# A helical minibinder against a GreA/GreB C-terminal domain protein

The target was a Spirochaetales protein containing a transcription elongation factor GreA/GreB C-terminal domain, and the sequence used may cover only part of it. The site combined a helix and loop near the N-terminus with a later stretch running from a helix through a short strand to an acidic patch. The binder was a 65-residue minibinder with two helices.

Target sequence: MVANLHLRDYVRLNMEYNIRTFNSHDIKRIRGFLDLATDSKKGERYKSLVRLKNDLAYADIVLPEEMPGNVVTMNSRIRIDNASSKGTEEITLVFPQEADYNQGKVSLLAPLGAALLGCRQGDTVTYIAPGGEVMVKIMEILYQPEANGDFTA

Starting binder: DERRERIVELRNERRSLLREIASLKKFISENPDNSEGAQAALKELREARAINEVVSKEYEAVLDQ

Co-folded model of the target and the binder:
């Protein structure tokens, strides 16, 4: 009874809950990759992908030209900080066929990529690695295709 | 124009629903017992999801025009 009486206040106070943002072009393609990847796999990678898939169902969708410049999108290059140990690094978030560890190109299907996609500069996200949960802060978006008029990525 | 006006209208409606759904899910996760509050939140979540399904279908259709 008491919890029910406060539900509306809870919802109002949590209106700033972070919702991921995707452009309308990419979201269809991202859904396709996630559907295939979550049908056949279990384990640590699967948890991150299921989380992303669930978040996609309730994500904000905008036209590519309306994408806020502070959102991590496909083919964005970003600087991140591992809050636990690693320091800063630069990565580019890519579709799976373009993944390249040596060039810092992280697939959206990798746990780190799945955790970052659609999140905003300043956000802290987590993903599961073999050594446990890792916290990562999105420090800066160095290049976002949408902000530079590139809607074909 | 009419398409842009419709996009703005549906986007605002959808965003309001998405925030409500996110808050209800957070409330339920923080109140995992089968309490009256959790049951009320589940009911509101089902209702909000149903409305969101309809609004989202229309919204994505307009985006694709």
């Amino acid at each position: 009874m008491v919890a029910n009486l406060h539900l509306r206040d809870y919802v109002r106070l949590n209106m700033e809950y972070n919702i991921r943002t995707f452009n309308s072009h990419d979201i269809k393609r991202i859904r396709g990759f996630l559907d295939l990847a979550t049908d056949s796999k279990k384990g640590e990678r699967y948890k991150s992908l299921v989380r992303l898939k669930n978040d996609l169902a309730y994500a904000d969708i905008v036209l590519p030209e309306e994408m806020p410049g502070n959102v991590v999108t496909m083919n964005s290059r970003i600087r991140i900080d591992n809050a636990s140990s690693k320091g800063t690094e630069e990565i580019t978030l890519v579709f799976p066929q373009e993944a390249d560890y040596n060039q810092g190109k992280v697939s959206l299907l990798a746990p780190l990529g799945a955790a970052l996609l659609g999140c905003r500069q300043g956000d802290t996200v987590t993903y599961i690695a073999p050594g446990g949960e890792v916290m990562v802060k999105i420090m800066e978006i160095l290049y976002q295709p949408e902000a530079n008029g590139d809607f074909t990525a | 124009d009419e398409r842009r006006e419709r996009i703005v209208e549906l986007r605002n409606e959808r965003r309001s629903l998405l925030r409500e759904i996110a808050s209800l899910k957070k409330f339920i996760s923080e109140n995992p017992d089968n309490s009256e509050g959790a049951q009320a939140a589940l009911k509101e979540l089902r209702e909000a999801r149903a409305i969101n399904e309809v609004v989202s279908k229309e919204y994505e259709a307009v985006l694709d025009q």

All structures were modelled, and every gain, loss or tie in binding came from computation, not experiment. Each variant was built on and compared with the template, meaning the best design up to that point.

## Along the binder's first helix

The first mutation was Arg14Pro. Binder Arg14 hydrogen-bonded to the backbone of target Ala59 and lay against target Ile61. Predicted binding was far weaker, and the variant could not be placed reliably on the target. Proline has no donor to replace the arginine's, and probably disturbed the helix as well.

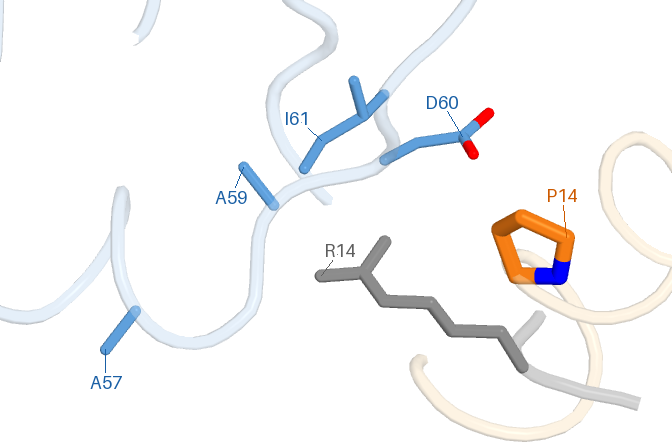
Arg14Pro overlaid on the template's pose near target Ala59 and Ile61, with the old side chain gray, the new one orange and target residues blue. Only one of the repeated predictions is pictured each time, with dashes for its possible hydrogen bonds; the description keeps to bonds found in a majority of the models.

Arg19Lys and Asp64Ser came together. Binder Arg19 rested on target Met15, while Asp64, on the second helix, formed a salt bridge with target Lys28. The pair weakened predicted binding. Lys19 found a salt bridge with target Glu16, but Ser64 made no lasting contact, and binder Lys26 lost target Tyr10. The new ion pair apparently did not cover the losses, though neither mutation was tested alone.

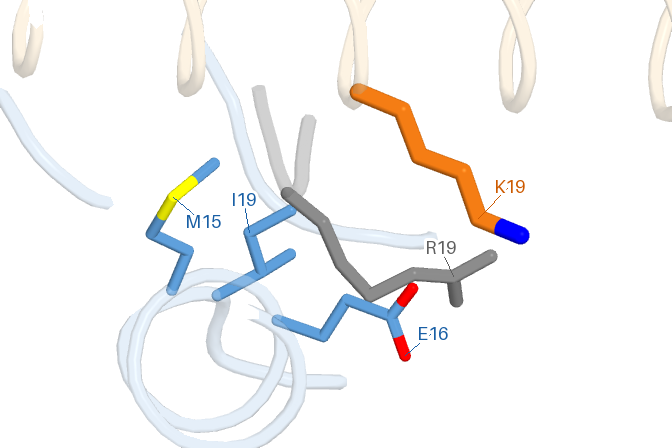
Arg19Lys beside target Met15, Glu16 and Ile19.

Arg14Ile again replaced the arginine that reached target Ala59 and Ile61. Predicted binding fell sharply, and no dependable pose emerged. Isoleucine is greasy and far more compatible with a helix than proline, so the two results together suggested a need for arginine's reach and hydrogen bonding.

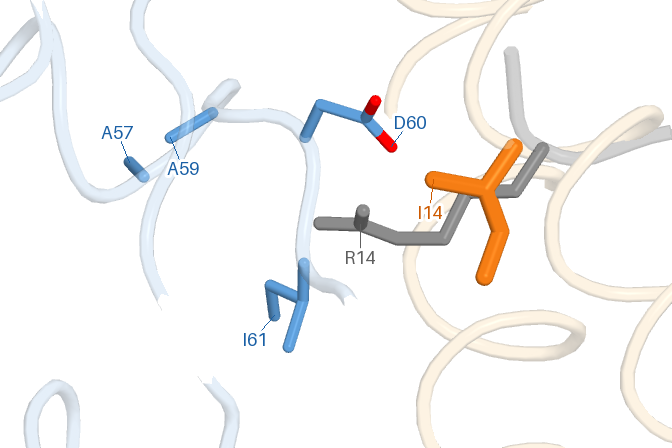
Arg14Ile overlaid on the template's pose near target Ala59, Asp60 and Ile61.

Ser23Ala removed a binder hydroxyl from a residue that touched target Val11 and hydrogen-bonded to the backbone of target Asn14. Predicted binding was about the same. Ala23 sat against both residues without the hydrogen bond, so a small side chain seemed sufficient. The template kept serine, as ties were not carried forward.

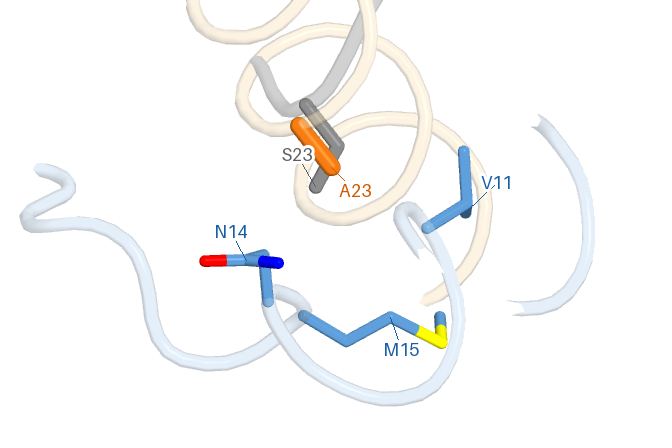
Ser23Ala beside target Val11, Asn14 and Met15.

## The rim and the strand-facing surface

Gly37Glu added an acidic side chain early in the binder's second helix, where glycine only grazed target Ala3. It made little difference to predicted binding. Glu37 held no contact with the target and presumably pointed into solvent.

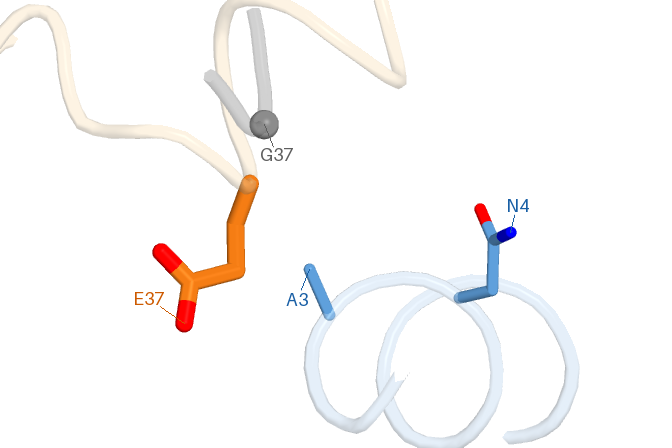
Gly37Glu near target Ala3 and Asn4.

Leu63Met altered a binder leucine that nestled against target Ile61 and the target's own Leu63. Predicted binding was much weaker. Yet Met63 kept both partners and also reached target Ser24 and Val62, so the contacts did not explain the loss. Perhaps branched leucine fitted this surface better than flexible methionine.

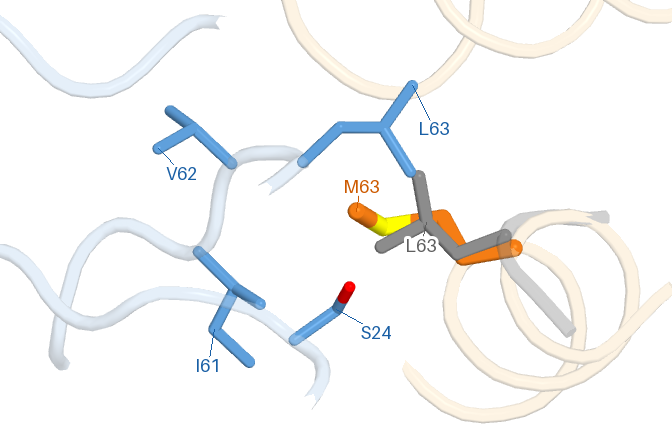
Leu63Met among target Ser24, Ile61, Val62 and Leu63.

The next variant combined Phe27Leu with Glu60Lys. Binder Phe27 covered target Ala3, Leu7 and Tyr10, while Glu60 paired with target Arg31 and leaned on Ile61. A large drop in predicted binding followed, and the complex had no trustworthy arrangement. Shrinking the aromatic side chain could have cost packing, and a lysine facing Arg31 could have been repelled, but the effects could not be separated.

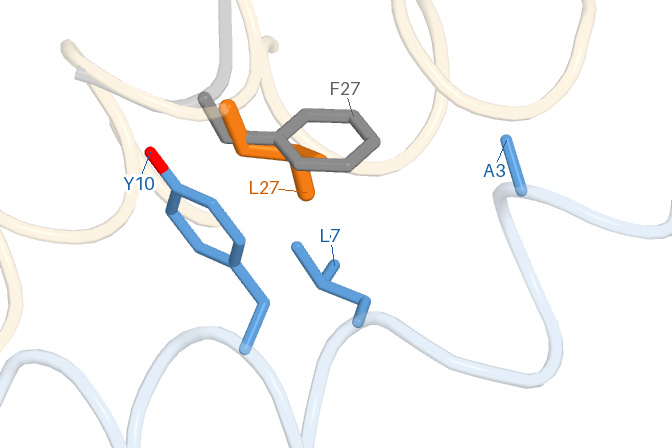
Phe27Leu overlaid on the template's pose beside target Ala3, Leu7 and Tyr10.

Lys26Pro replaced a binder lysine that lay along the rings of target Tyr10 and Tyr17. Predicted binding was weaker. Pro26 engaged neither ring, probably because it lacked lysine's long aliphatic stem, and it may also have strained the helix.

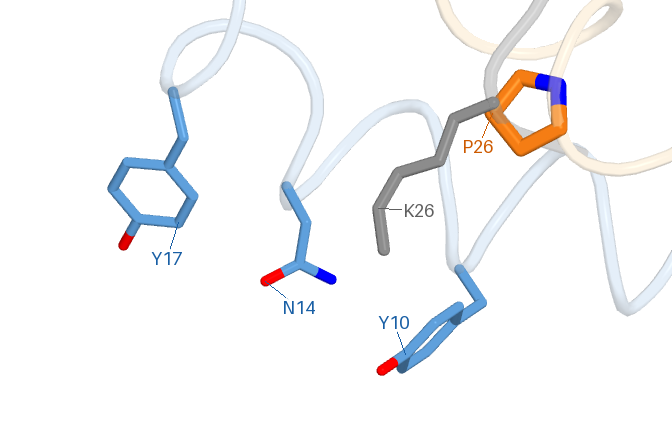
Lys26Pro near target Tyr10, Asn14 and Tyr17.

Arg11Gln neutralized the binder residue that formed a salt bridge with target Glu66. This left predicted binding far weaker and the binder's position uncertain. Glutamine can donate hydrogen bonds but is shorter and uncharged, which suggested that the ion pair helped hold this end of the helix.

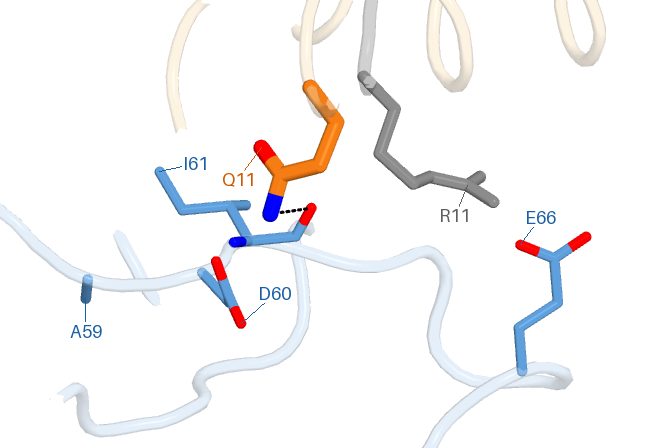
Arg11Gln near target Asp60, Ile61 and Glu66.

Glu20Met and Leu24Val were made together. Binder Glu20 only brushed target Val11, and Leu24 sat against target Leu7. Predicted binding was essentially unchanged. Met20 had no persistent partner, and Val24 made only light contact with Leu7 and Val11. This edge of the hydrophobic patch seemed to tolerate looser packing, at least in this combination.

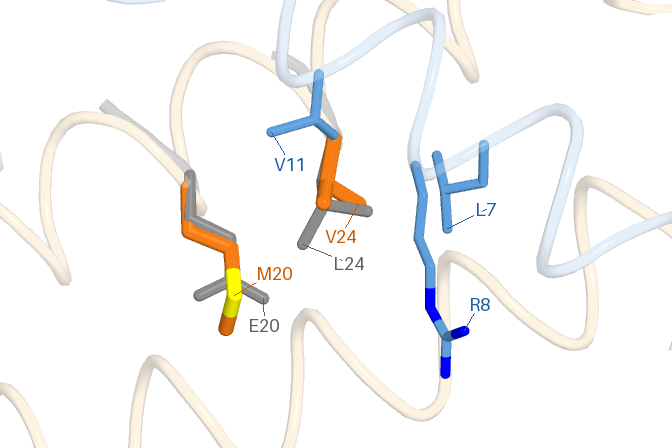
Leu24Val and Glu20Met near target Leu7, Arg8 and Val11.

## Around target Tyr58 and the neighboring surfaces

Arg49Lys changed a residue on the binder's second helix that both hydrogen-bonded to target Tyr58 and lay against it. Predicted binding was stronger, and this variant became the template. Lys49 kept the packing without the hydrogen bond, and the pose shifted. Binder Leu18 gained target Ile19 and Ser29 hydrogen-bonded to target Tyr17, while binder Arg19 lost Met15 and Lys26 lost Tyr10. The slimmer side chain may have let the whole binder settle more favorably.

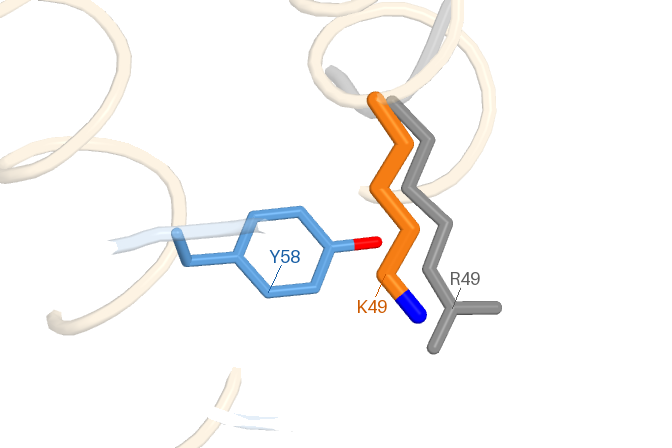
Arg49Lys beside target Tyr58.

Glu9Lys reversed the charge of a binder residue with no regular partner on the target. Predicted binding held level. Lys9 stayed clear of the target too, so charge at this position probably mattered little.

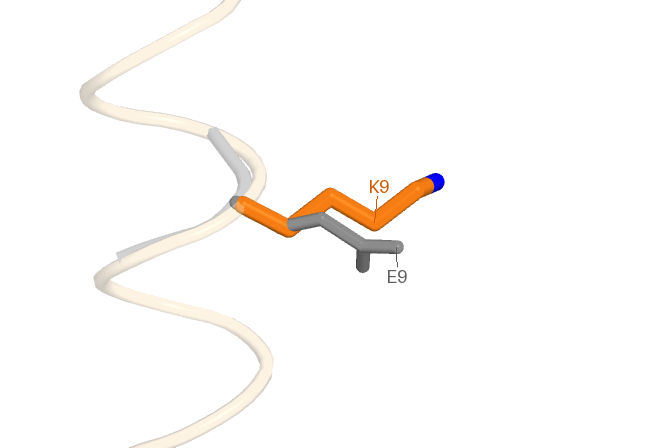
Glu9Lys, with the template overlaid on the variant's pose and no target residue close enough to draw.

Arg11Tyr put an aromatic ring in place of the binder arginine paired with target Glu66. Predicted binding was much weaker, and the model gave no convincing placement. Neither tyrosine nor the earlier glutamine had substituted for arginine, pointing to a need for positive charge and not simply size or polarity.

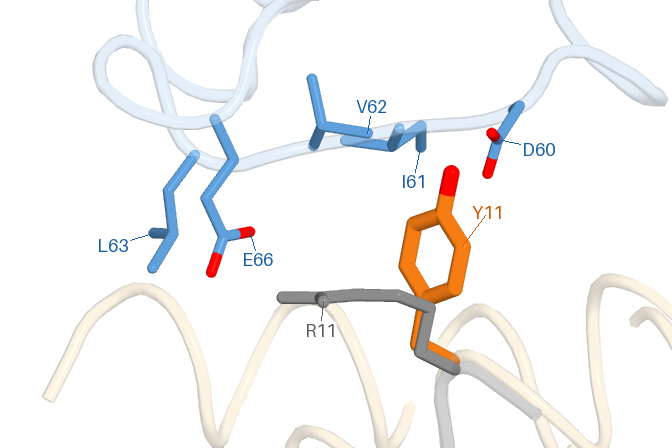
Arg11Tyr overlaid on the template's pose near target Ile61, Leu63 and Glu66.

Ala22Ser added a hydroxyl to a binder residue that, in this template, lightly touched target Tyr17 and Ile19. There was no appreciable change in predicted binding. Ser22 hydrogen-bonded to the Tyr17 backbone and rested on Ile19, but the pose moved and binder Ser29 lost its bond to Tyr17. The gain and loss may have cancelled.

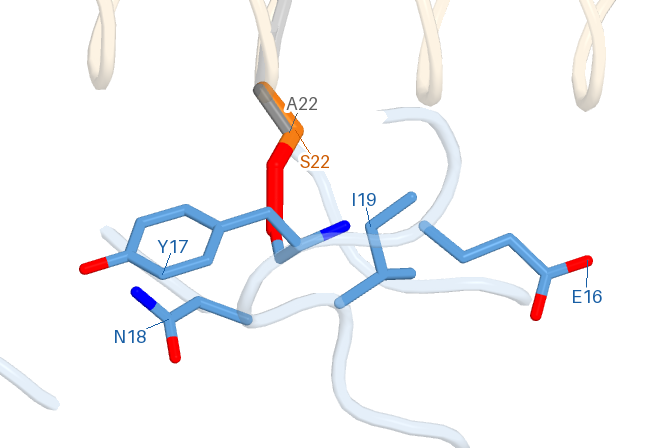
Ala22Ser near target Tyr17 and Ile19, with the template overlaid on the variant's pose.

Lys26Gln was paired with Glu60Ser. Binder Lys26 still lay on target Tyr17, and Glu60 still met target Arg31 and Ile61. Predicted binding weakened greatly. Neither new residue held on to the target, and binder Leu18 and Ser29 lost target Ile19 and Tyr17, respectively. Both variants that removed Glu60 had fared very poorly, implicating its salt bridge, but each carried another mutation that could have contributed.

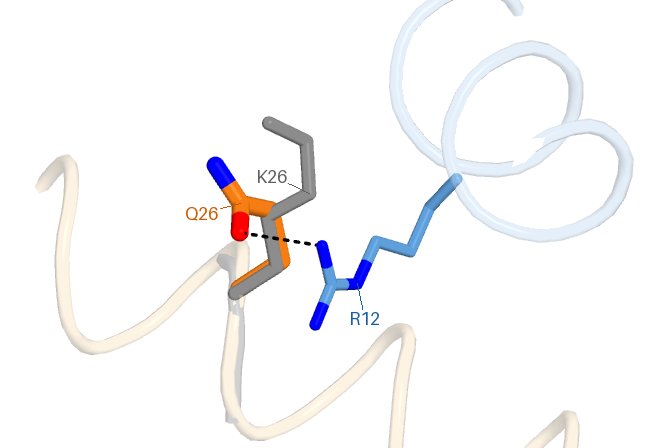
Lys26Gln with target Arg12, the template overlaid on the variant's pose.

Ala50Lys placed a long, charged side chain next to binder Lys49, where alanine had no sustained target contact. The variant matched the template in predicted binding. Lys50 found no partner either, consistent with a position facing away from the interface.

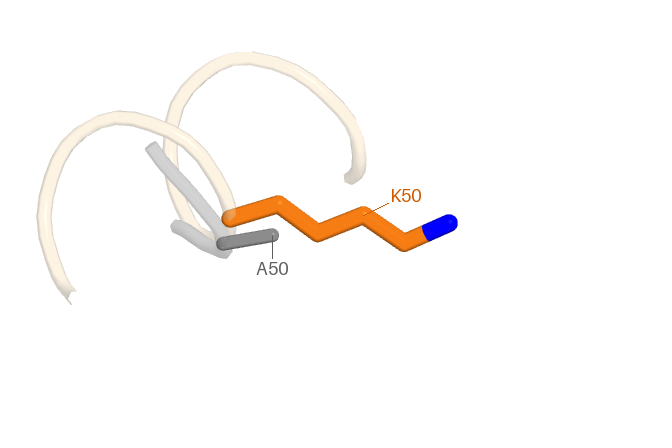
Ala50Lys, with no target residue close enough to draw.

Ser16Pro and Asn52Thr were introduced together. Binder Ser16 made no consistent target contact, and Asn52 only skimmed target Ala57 and Tyr58. Stronger predicted binding made this the new template. Pro16 remained off the target, whereas Thr52 settled against Tyr58. Binder Arg4 gained a salt bridge with target Glu65, Leu18 traded target Ile19 for Asp60, and Arg19 regained Met15. Binder Arg14 lost its packing with Ile61, and Ser29 its bond to Tyr17. Threonine's methyl group may have suited the ring, or proline may have reshaped the first helix, so neither could take the credit alone.

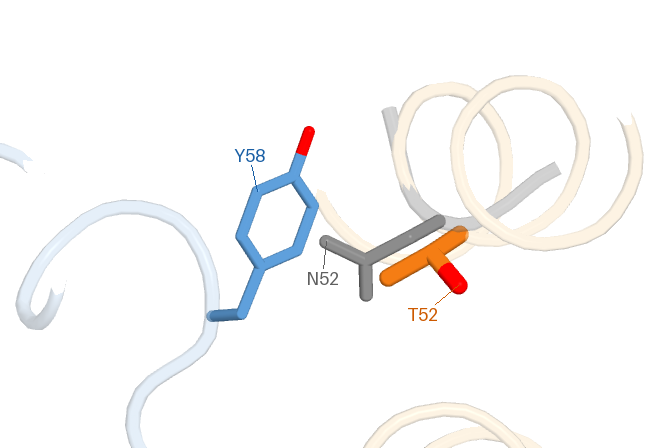
Asn52Thr beside target Tyr58, with the previous template overlaid on the variant's pose.

## The acidic edge

Arg4Leu replaced the binder arginine that had just acquired a salt bridge with target Glu65. Predicted binding stayed much as it was. Leu4 did not engage the target, so this peripheral ion pair was apparently dispensable and unlikely to explain the preceding gain.

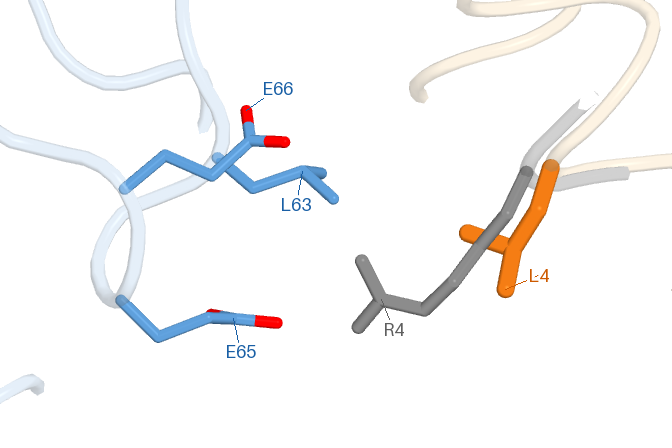
Arg4Leu near target Leu63, Glu65 and Glu66.

## What the target wanted from a binder

The best design carried Ser16Pro, Arg49Lys and Asn52Thr. Its predicted binding was far stronger than that of the starting binder, and its interface was modelled with confidence.

Final binder: DERRERIVELRNERRPLLREIASLKKFISENPDNSEGAQAALKELREAKAITEVVSKEYEAVLDQ

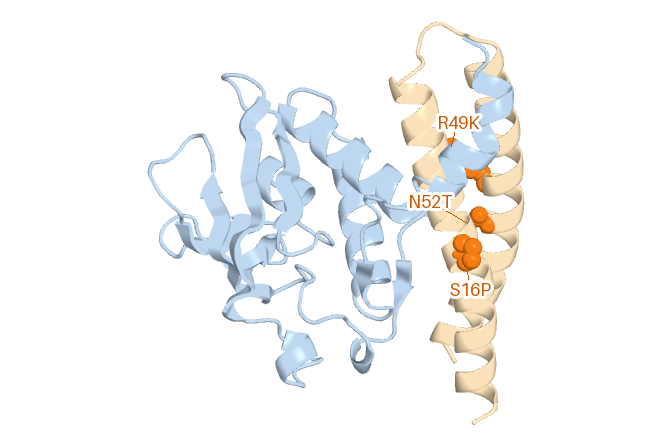
The final complex, with the target pale blue, the binder pale orange and the side chains that differ from the start as orange spheres.

The predictions most clearly favored keeping binder Arg11 opposite target Glu66, Arg14 within hydrogen-bonding reach of the Ala59 backbone, and leucine at binder position 63 against target Ile61 and Leu63. They also supported acidic binder residues at 60 and 64, facing target Arg31 and Lys28, and Phe27 over target Leu7 and Tyr10, although that evidence came only from paired mutations. Binder Arg15 on target Asp60, Glu30 on Tyr10 and Tyr59 on Ile61 persisted but were never tested.

Around target Tyr58, the predictions favored nonpolar contact, supplied by binder Leu18, Ile21, the stem of Lys49 and Thr52, the last tested only alongside Pro16. Small side chains suited binder positions 22 and 23, while 4, 9, 37 and 50 tolerated quite different chemistry.

The changes to avoid, by these predictions, were uncharged replacements for binder Arg11 or Arg14, methionine at 63, proline at 26 and probably any loss of the acid at 60. Proline was accepted at position 16, off the interface, and extra contacts did not by themselves mean stronger predicted binding.